The target, an HK97 gp10 family phage protein from Gemella: MSNIISIGISDFGLQEYLETYPLKVHIIADKAAYKAAKEGRALLLVTSPVKSGRYARGWSVRNNTTVASGIEYVVHNKNSPYSVHLLEDGHEMFIRGVYTGKRVAGIPHFEKAKEKAGDLFEQYFDDGLRSLD

The starting design, an 89-residue minibinder: MSEIEKELEKYKKKAEELKKEIEELKKERKDEDDHFEESQLIRLNRIIIEILESLIKSGASEEKKKRVLNRYKEYIKILEEIFEKLKKR

Folding the sequences together gives this model.
């Protein structure tokens, strides 16, 4: 289970991509992935559980693109990276390492944003390709 | 030096010249802009050069080297388009 959202084209590296397609196709894919990642982050900012606000404010976009990895933008929580699935799915409550017998209910936010970002990437990439016509 | 290497050096010089001219025009304009596009173009330059230099060193086919060199020529055209847009403003 991943605590990050990865958006891009990673089935093959950038060498094969640039050998196969015109440079403008790479730029379109990169812009589409970045835009989808930003909007996934924006959705996470407003749908995340809020107490102090620190978790919700922790969402950030990072460009992980390398020649070997292909186009990749990552949405991750830099303030509480390990809490994502605990908050999403819920978790058992422990105080000083002792189970209290209580469970904290989850607040869905992460999987919705992941699905939306994936859909947006496909839409934006498709739109960009059609503009090349 | 091979023909591909000669062309690579020629286009690297042209890219540097265009970048310099673009930066001069941007100083005059005080653009708020487009930090993504600038960062993307810098990264793309490094990526294409890295790939082409690796292909040359490994003895890849002339066809593969020419395909990637053509991507660098496309990069130069993008820089030229940016330069022309800045001149019109």
């Amino acid at each position: 289970m991943s605590n990050i959202i990865s958006i891009g084209i990673s089935d093959f590296g950038l060498q094969e991509y640039l050998e196969t397609y015109p440079l403008k196709v790479h730029i379109i894919a990169d812009k589409a992935a970045y835009k989808a990642a930003k909007e996934g982050r924006a959705l996470l900012l407003v749908t995340s559980p809020v107490k102090s606000g620190r978790y919700a404010r922790g969402w950030s976009v990072r460009n992980n693109t390398t020649v070997a990895s292909g186009i990749e933008y990552v949405v991750h929580n830099k303030n509480s990276p390990y809490s994502v699935h605990l908050l999403e799915d819920g978790h058992e409550m422990f105080i000083r390492g002792v189970y209290t017998g209580k469970r904290v209910a989850g607040i869905p936010h992460f999987e919705k944003a992941k699905e939306k970002a994936g859909d947006l990437f496909e839409q934006y990439f498709d739109d960009g390709l059609r503009s090349l016509d | 030096m091979s023909e591909i290497e000669k062309e690579l050096e020629k286009y690297k010089k042209k890219a540097e010249e265009l970048k310099k001219e673009i930066e001069e025009l941007k100083k005059e304009r005080k653009d708020e802009d487009d930090h993504f596009e600038e960062s993307q173009l810098i990264r793309l330059n490094r990526i294409i050069i890295e790939i082409l230099e690796s292909l040359i060193k490994s003895g890849a086919s002339e066809e593969k080297k020419k395909r990637v060199l053509n991507r660098y020529k496309e990069y130069i055209k993008i820089l030229e388009e940016i330069f022309e847009k800045l001149k019109k403003r």

The site was a largely helical face of the target. The binder's second helix lay across it, with Phe36 against the target's Lys31 and Tyr34, Gln40 hydrogen-bonded to Asp30, and Leu44, Ile47, Ile48 and Ile51 on a hydrophobic stretch that included Leu14, Leu23, Ile27 and Val67. From the binder's third helix, Arg71 and Glu74 reached the target's backbone between Leu18 and Leu23.

All structures here were computed, and every binding outcome is a prediction from a modelled interface, not a measurement. Each round was compared with the baseline, the best design up to that point.

## Round 1: positions 30 and 71

With glutamate in place of the binder's Lys30 and asparagine in place of Arg71, predicted affinity fell. Loop position 30 made no steady contact either way. Asn71 kept arginine's hydrogen bonds to the backbone of the target's Leu18 and Tyr21 and added one to Leu23, while the binder's Glu74 lost its own bond there. The shorter side chain also stopped packing on Leu18, a possible cost.

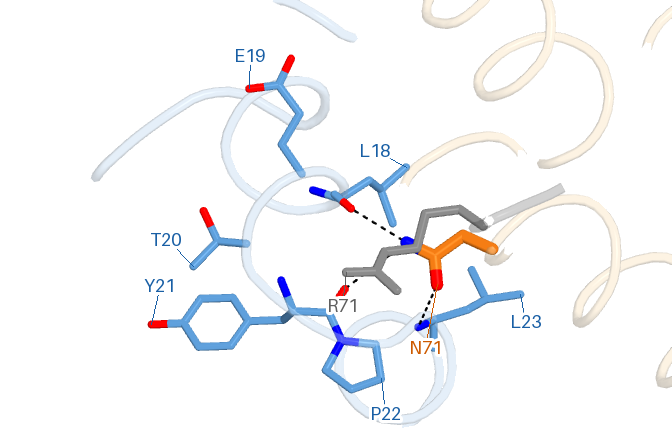
Asparagine (orange) in place of Arg71 (gray), beside target residues Leu18 to Leu23 (blue). These views use one predicted model apiece and draw its polar contacts as dashes; only those that persist from model to model count as bonds in the text.

## Round 2: positions 40 and 44

Aspartate replaced Gln40 and valine replaced Leu44. Computed binding went down sharply, and the model could not place the binder reliably. Gln40 had hydrogen-bonded to the target's Asp30, which an aspartate would probably repel. Valine, being shorter, may have failed to fill leucine's place against the target's Leu23, His26 and Ile27. Either swap could have been responsible.

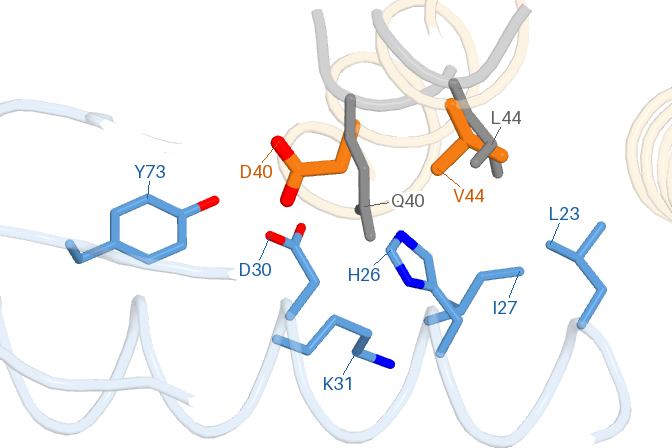
Aspartate in place of Gln40 and valine in place of Leu44, with the target's Leu23, His26, Ile27 and Asp30.

## Round 3: positions 50 and 74

A variant with phenylalanine in place of Glu50 and lysine in place of Glu74 was predicted to bind far worse. Its pose was uncertain. Glu50 had only grazed the target's Val67, whereas Glu74 had packed on Leu23 and hydrogen-bonded to its backbone. A carboxylate can accept a bond from a backbone NH and lysine cannot, which may explain part of the loss.

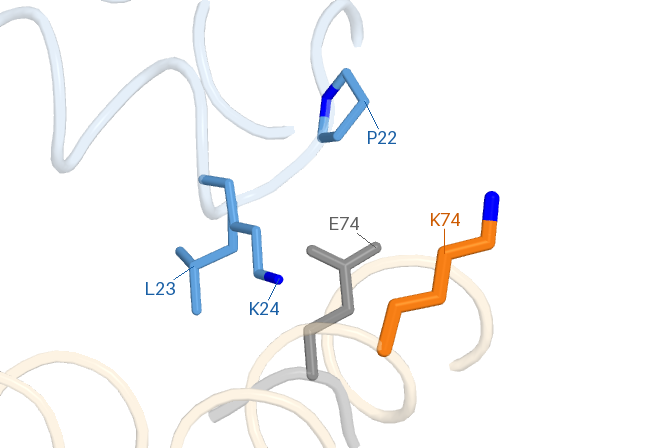
Lysine in place of Glu74, laid onto the earlier design's pose, near the target's Pro22, Leu23 and Lys24.

## Round 4: positions 51 and 71

Glutamate went in place of Ile51 and lysine in place of Arg71, and the modelled interaction got much weaker. No dependable pose emerged. Ile51 had rested on the target's Leu14, Gln15 and Val67, mostly nonpolar surroundings where a charge would be costly to bury. Lysine preserved the positive charge at 71, though its effect could not be separated out.

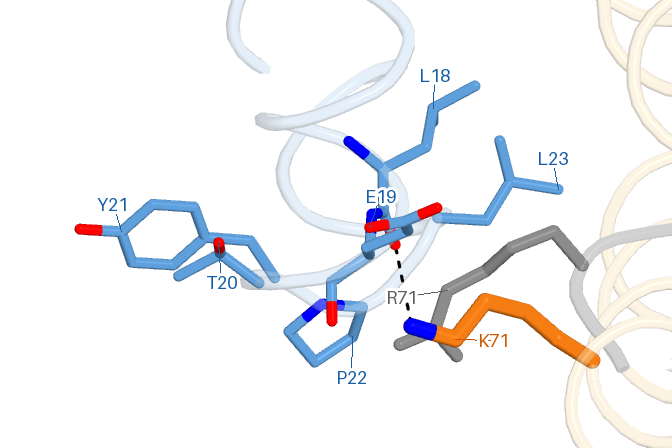
Lysine in place of Arg71, beside the target's Leu18 to Leu23.

## Round 5: positions 44 and 50

Predicted affinity fell steeply with valine in place of Leu44 and leucine in place of Glu50. Again the binder's position was unresolved. Valine at 44 had now featured in two large losses, suggesting that the target's Leu23, His26 and Ile27 needed leucine's reach. The same was true of a hydrophobic residue at 50, however, so neither swap was isolated.

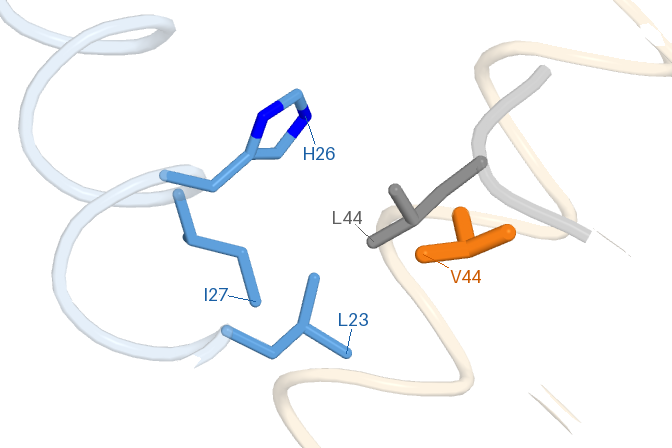
Valine in place of Leu44, facing the target's Leu23, His26 and Ile27.

## Round 6: positions 36 and 81

Leucine in place of Phe36, together with aspartate in place of Glu81, left computed binding about level. Leu36 still touched the target's Tyr34 but no longer Lys31, and Asp81 gave up a marginal contact with Lys24. The binder's Arg67 gained a hydrogen bond to the backbone of the target's Glu19, perhaps compensating. The baseline was retained.

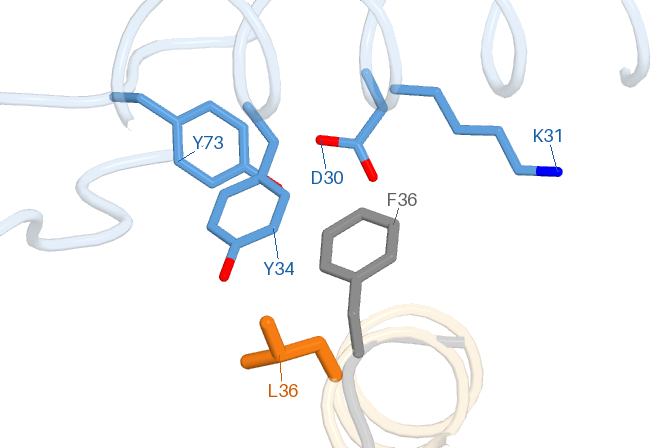
Leucine in place of Phe36, near the target's Asp30, Lys31, Tyr34 and Tyr73.

## Round 7: positions 43 and 71

Lysines were put in place of both Arg43 and Arg71, and the design was predicted to bind worse. Lys71 reproduced arginine's contacts with the target's Leu18 and Tyr21. Lys43 stayed on Asn63 and added packing and a backbone hydrogen bond at Thr65. The binder's Ile51 did slip off the target's Leu14, but otherwise the contacts offered little explanation.

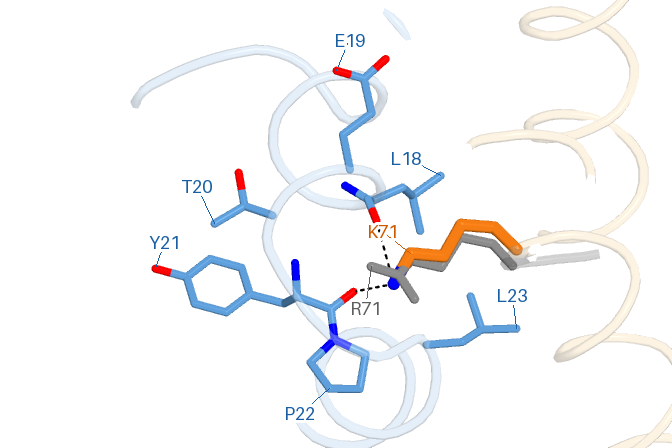
Lysine in place of Arg71, with the target's Leu18, Tyr21 and neighbouring residues.

## Round 8: positions 71 and 78

With lysine in place of Arg71 and threonine in place of Ile78, computed binding went up. The binder shifted on the target. Lys71 moved to the target's Glu19, packing on it and bonding to its backbone, while Thr78 stayed on Leu23.

Along the second helix, Phe36 gained packing on the target's Asp30, Arg43 formed a salt bridge with that residue, and Gln40 bonded to the backbone of Ile27. These gains apparently outweighed Ile51 leaving the target's Leu14 and Val67, and Glu74 losing its backbone bond. Since lysine at 71 had also appeared in two losses, the credit belonged to the pair. Both swaps entered the baseline.

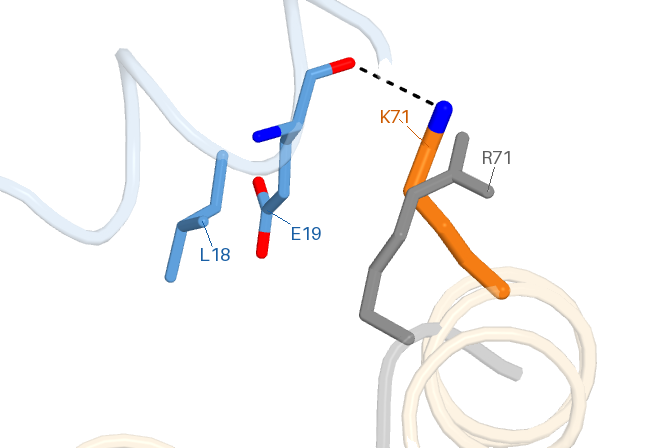
Lysine in place of Arg71 near the target's Leu18 and Glu19, with the old binder laid onto the new pose.

## Round 9: positions 45 and 89

Serine in place of Asn45 and glutamine in place of Arg89 made no appreciable difference to predicted affinity. Neither position held a steady contact with the target, before or after. The binder's Tyr75 picked up a hydrogen bond to the backbone of the target's Tyr21, without evident benefit, and the swaps were set aside.

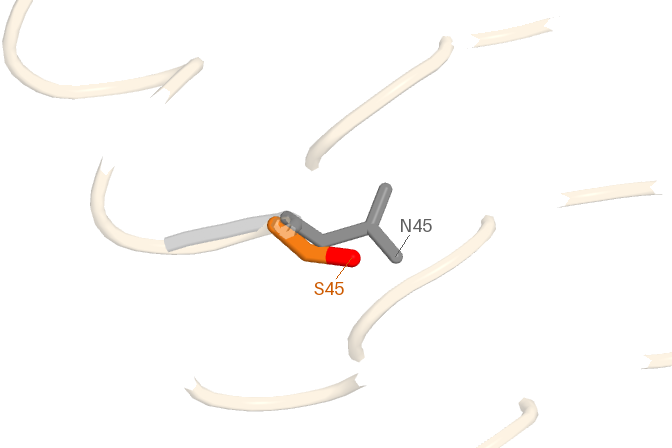
Serine in place of Asn45, with no target residue close enough to be drawn.

## Round 10: positions 33 and 75

The modelled interaction got stronger with proline in place of Asp33 and asparagine in place of Tyr75. Asn75 kept tyrosine's hydrogen bond to the backbone of the target's Leu18 and its packing on Leu23, but no longer packed on Leu18. Lys71 moved its backbone bond from the target's Glu19 to Tyr21, and Thr78 reached Lys24.

The smaller residue at 75 may have let the third helix settle, while Pro33, which made no steady contact, may have stiffened its loop. Both were carried forward.

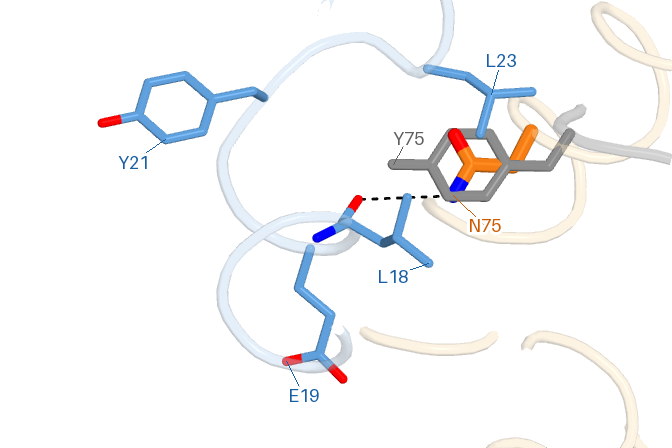
Asparagine in place of Tyr75, among the target's Leu18, Glu19, Tyr21 and Leu23.

## Round 11: positions 36 and 79

Methionine replaced Phe36 and threonine replaced Leu79, and computed binding went down. The phenyl ring had covered the target's Asp30, Lys31 and Tyr34, of which methionine retained only Tyr34. Thr79 scarcely reached the target's Leu23, where leucine had packed. Leu44 also lost the target's His26, and Lys71 its bond to Tyr21. Thinner packing on both helices was a plausible cause.

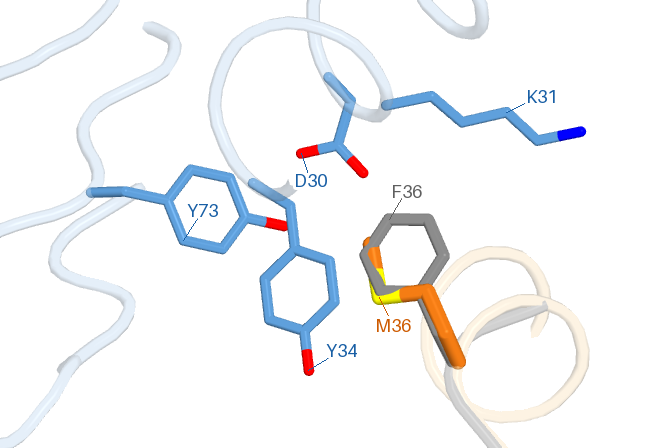
Methionine in place of Phe36, near the target's Asp30, Lys31, Tyr34 and Tyr73.

## Round 12: positions 47 and 71

Leucine in place of Ile47 and tyrosine in place of Lys71 gave a design predicted to bind much worse. The pose moved. Tyr71 lay on the target's Leu18, Pro22 and Leu23 without lysine's backbone bond, and Leu47 kept Leu14 but exchanged Val67 for Thr66. Gln40 left the target's Ile27 and bonded to Asn63 and Tyr73, while Phe36 lost Asp30. The new contacts seemed a poor substitute for the earlier fit.

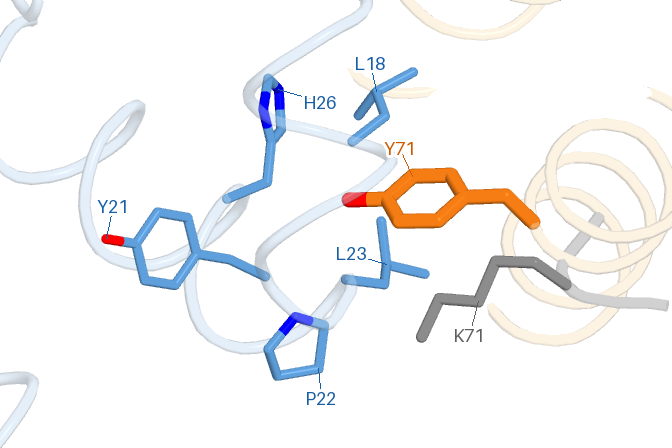
Tyrosine in place of Lys71 near the target's Leu18, Pro22 and Leu23, with the old binder laid onto the new pose.

## Round 13: positions 36 and 71

When alanine took the place of Phe36 and valine that of Lys71, predicted affinity fell a long way. Ala36 touched only the target's Tyr34. Val71 hardly met Leu18 and Glu19, and its side chain could not hydrogen-bond to the backbone of Tyr21. Gln40 also stopped packing on the target's Ile27. Shortening both residues probably loosened opposite ends of the interface.

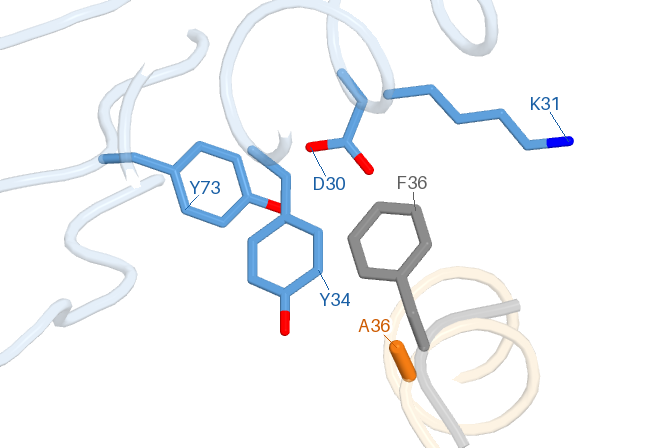
Alanine in place of Phe36, facing the target's Asp30, Lys31, Tyr34 and Tyr73.

## Round 14: positions 40 and 51

The modelled interaction became far weaker with lysine in place of Gln40 and serine in place of Ile51. No trustworthy pose was found. Lysine might seem a natural partner for the target's Asp30, but glutamine had bonded both to that residue and to the backbone of Ile27, a fit lysine might not reproduce. Serine also removed most of the side chain that had packed on the target's Gln15.

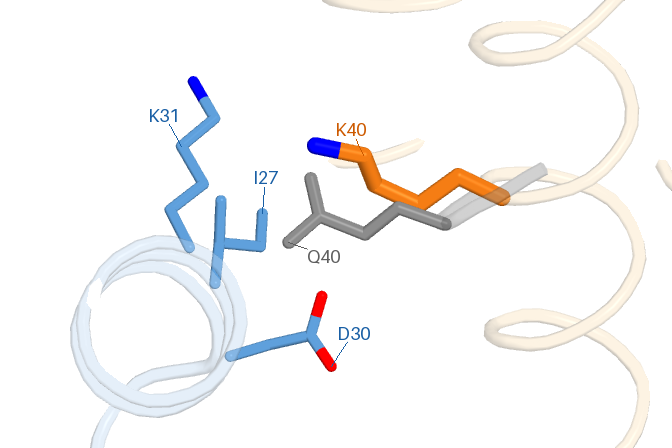
Lysine in place of Gln40, near the target's Ile27, Asp30 and Lys31.

## Round 15: positions 36 and 47

Leucine went in place of Phe36 and valine in place of Ile47, and computed binding went down markedly. Leu36 kept only the target's Tyr34, and Val47 held Leu14 but lost Val67. Leucine at 36 had been tolerated in round 6, so suspicion fell on Val47. Phe36 had since gained contact with the target's Asp30, however, and may have become harder to replace.

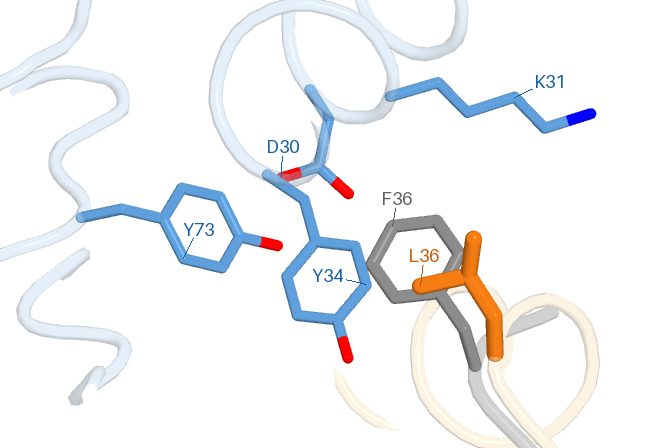
Leucine in place of Phe36, beside the target's Asp30, Lys31 and Tyr34.

## Round 16: positions 45 and 89

Serine in place of Asn45 and glutamine in place of Arg89 were tried on the current baseline, and predicted affinity rose. Neither made a steady contact, but the binder's Glu50 and Ile51 now packed on the target's Val67, while Tyr72 left Glu19. The effect was presumably indirect, and the contacts did not reveal why swaps that were neutral in round 9 helped here. The variant became the baseline.

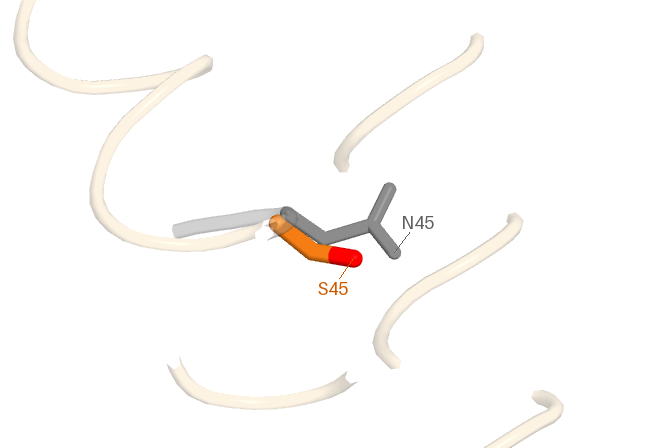
Serine in place of Asn45, too far from the target for any of its residues to be drawn.

## Round 17: positions 10 and 60

The modelled interaction was essentially unchanged by glutamate in place of Lys10 and aspartate in place of Ala60. These positions, in the first helix and a loop, had no steady target contacts. The binder's Val68 and Tyr72 gained packing around the target's Leu18 and Glu19, while Leu44 lost Leu18. The swaps were not kept.

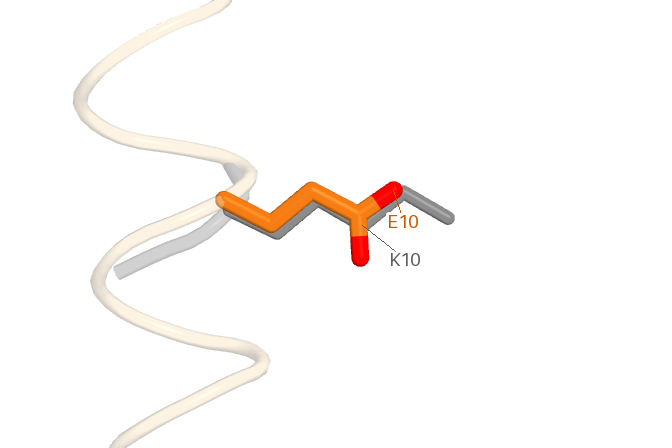
Glutamate in place of Lys10, with no target residue near enough to show.

## Round 18: positions 36 and 51

With tryptophan in place of Phe36 and valine in place of Ile51, the design was predicted to bind far worse. Locally, both looked sound: Trp36 kept phenylalanine's contacts and bonded to the target's Tyr73, while Val51 kept Gln15 and Val67 and added Leu18.

However, the binder's Arg43 lost its salt bridge with the target's Asp30 and its bond to Tyr73, turning to the backbone of Thr65. Gln40 lost its bond to the target's Ile27. The larger ring may have disrupted this polar network, although Val51 could not be excluded.

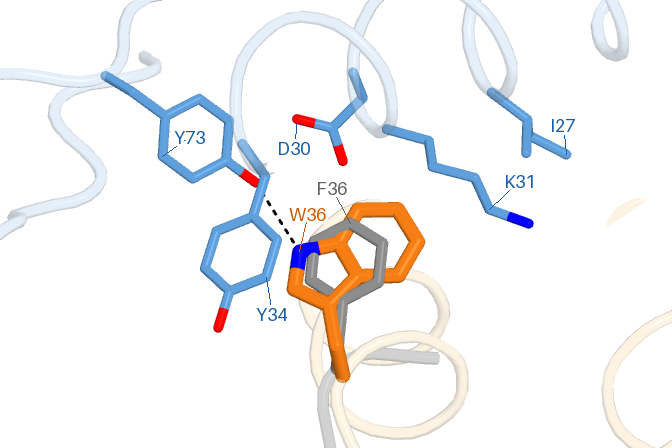
Tryptophan in place of Phe36, among the target's Ile27, Asp30, Lys31, Tyr34 and Tyr73.

## The resulting design

The best design overall came from round 16: MSEIEKELEKYKKKAEELKKEIEELKKERKDEPDHFEESQLIRLSRIIIEILESLIKSGASEEKKKRVLNKYKENIKTLEEIFEKLKKQ

It carried Pro33, Ser45, Lys71, Asn75, Thr78 and Gln89. Its interface was modelled with confidence, and it was predicted to bind far better than the starting design.

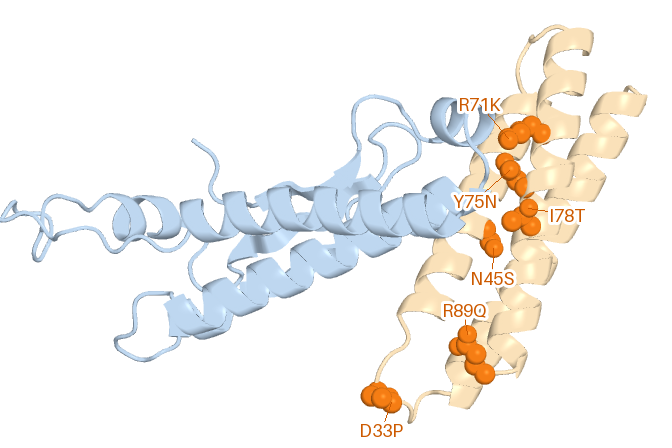
The final complex, with the target pale blue, the binder pale orange and side chains that differ from the start as orange spheres.

Because swaps came in pairs, the preferences at single positions remained inferences. On the binder's second helix, the predictions favored full-sized aliphatic residues: Leu44 against the target's Leu18, Leu23, His26 and Ile27, Ile47 against Leu14 and Val67, and Ile51 against Gln15 and Val67. Around the target's Asp30 they favored a polar network, with Gln40 supplying hydrogen bonds and Arg43 a salt bridge. Beside these, phenylalanine at 36 covered the target's Asp30, Lys31 and Tyr34, and no variant replacing it came out ahead.

On the third helix, the predictions favored a long hydrogen-bond donor at 71, here lysine reaching the backbone of the target's Tyr21, with Arg67 salt-bridged to Glu19. The target's Leu23 was best served by the modestly sized Asn75 and Thr78 alongside hydrophobic Leu79, while Ile82 covered Ile27.

The changes to avoid, judging from the computed losses, were a charge at 40, a smaller or polar residue at 44, 47, 51 or 79, a short or aromatic residue at 71, and possibly tryptophan at 36 or a bulky hydrophobe at 50. The predictions favored keeping the hydrophobic packing and the network around the target's Asp30 intact together, over adding contacts at the expense of either.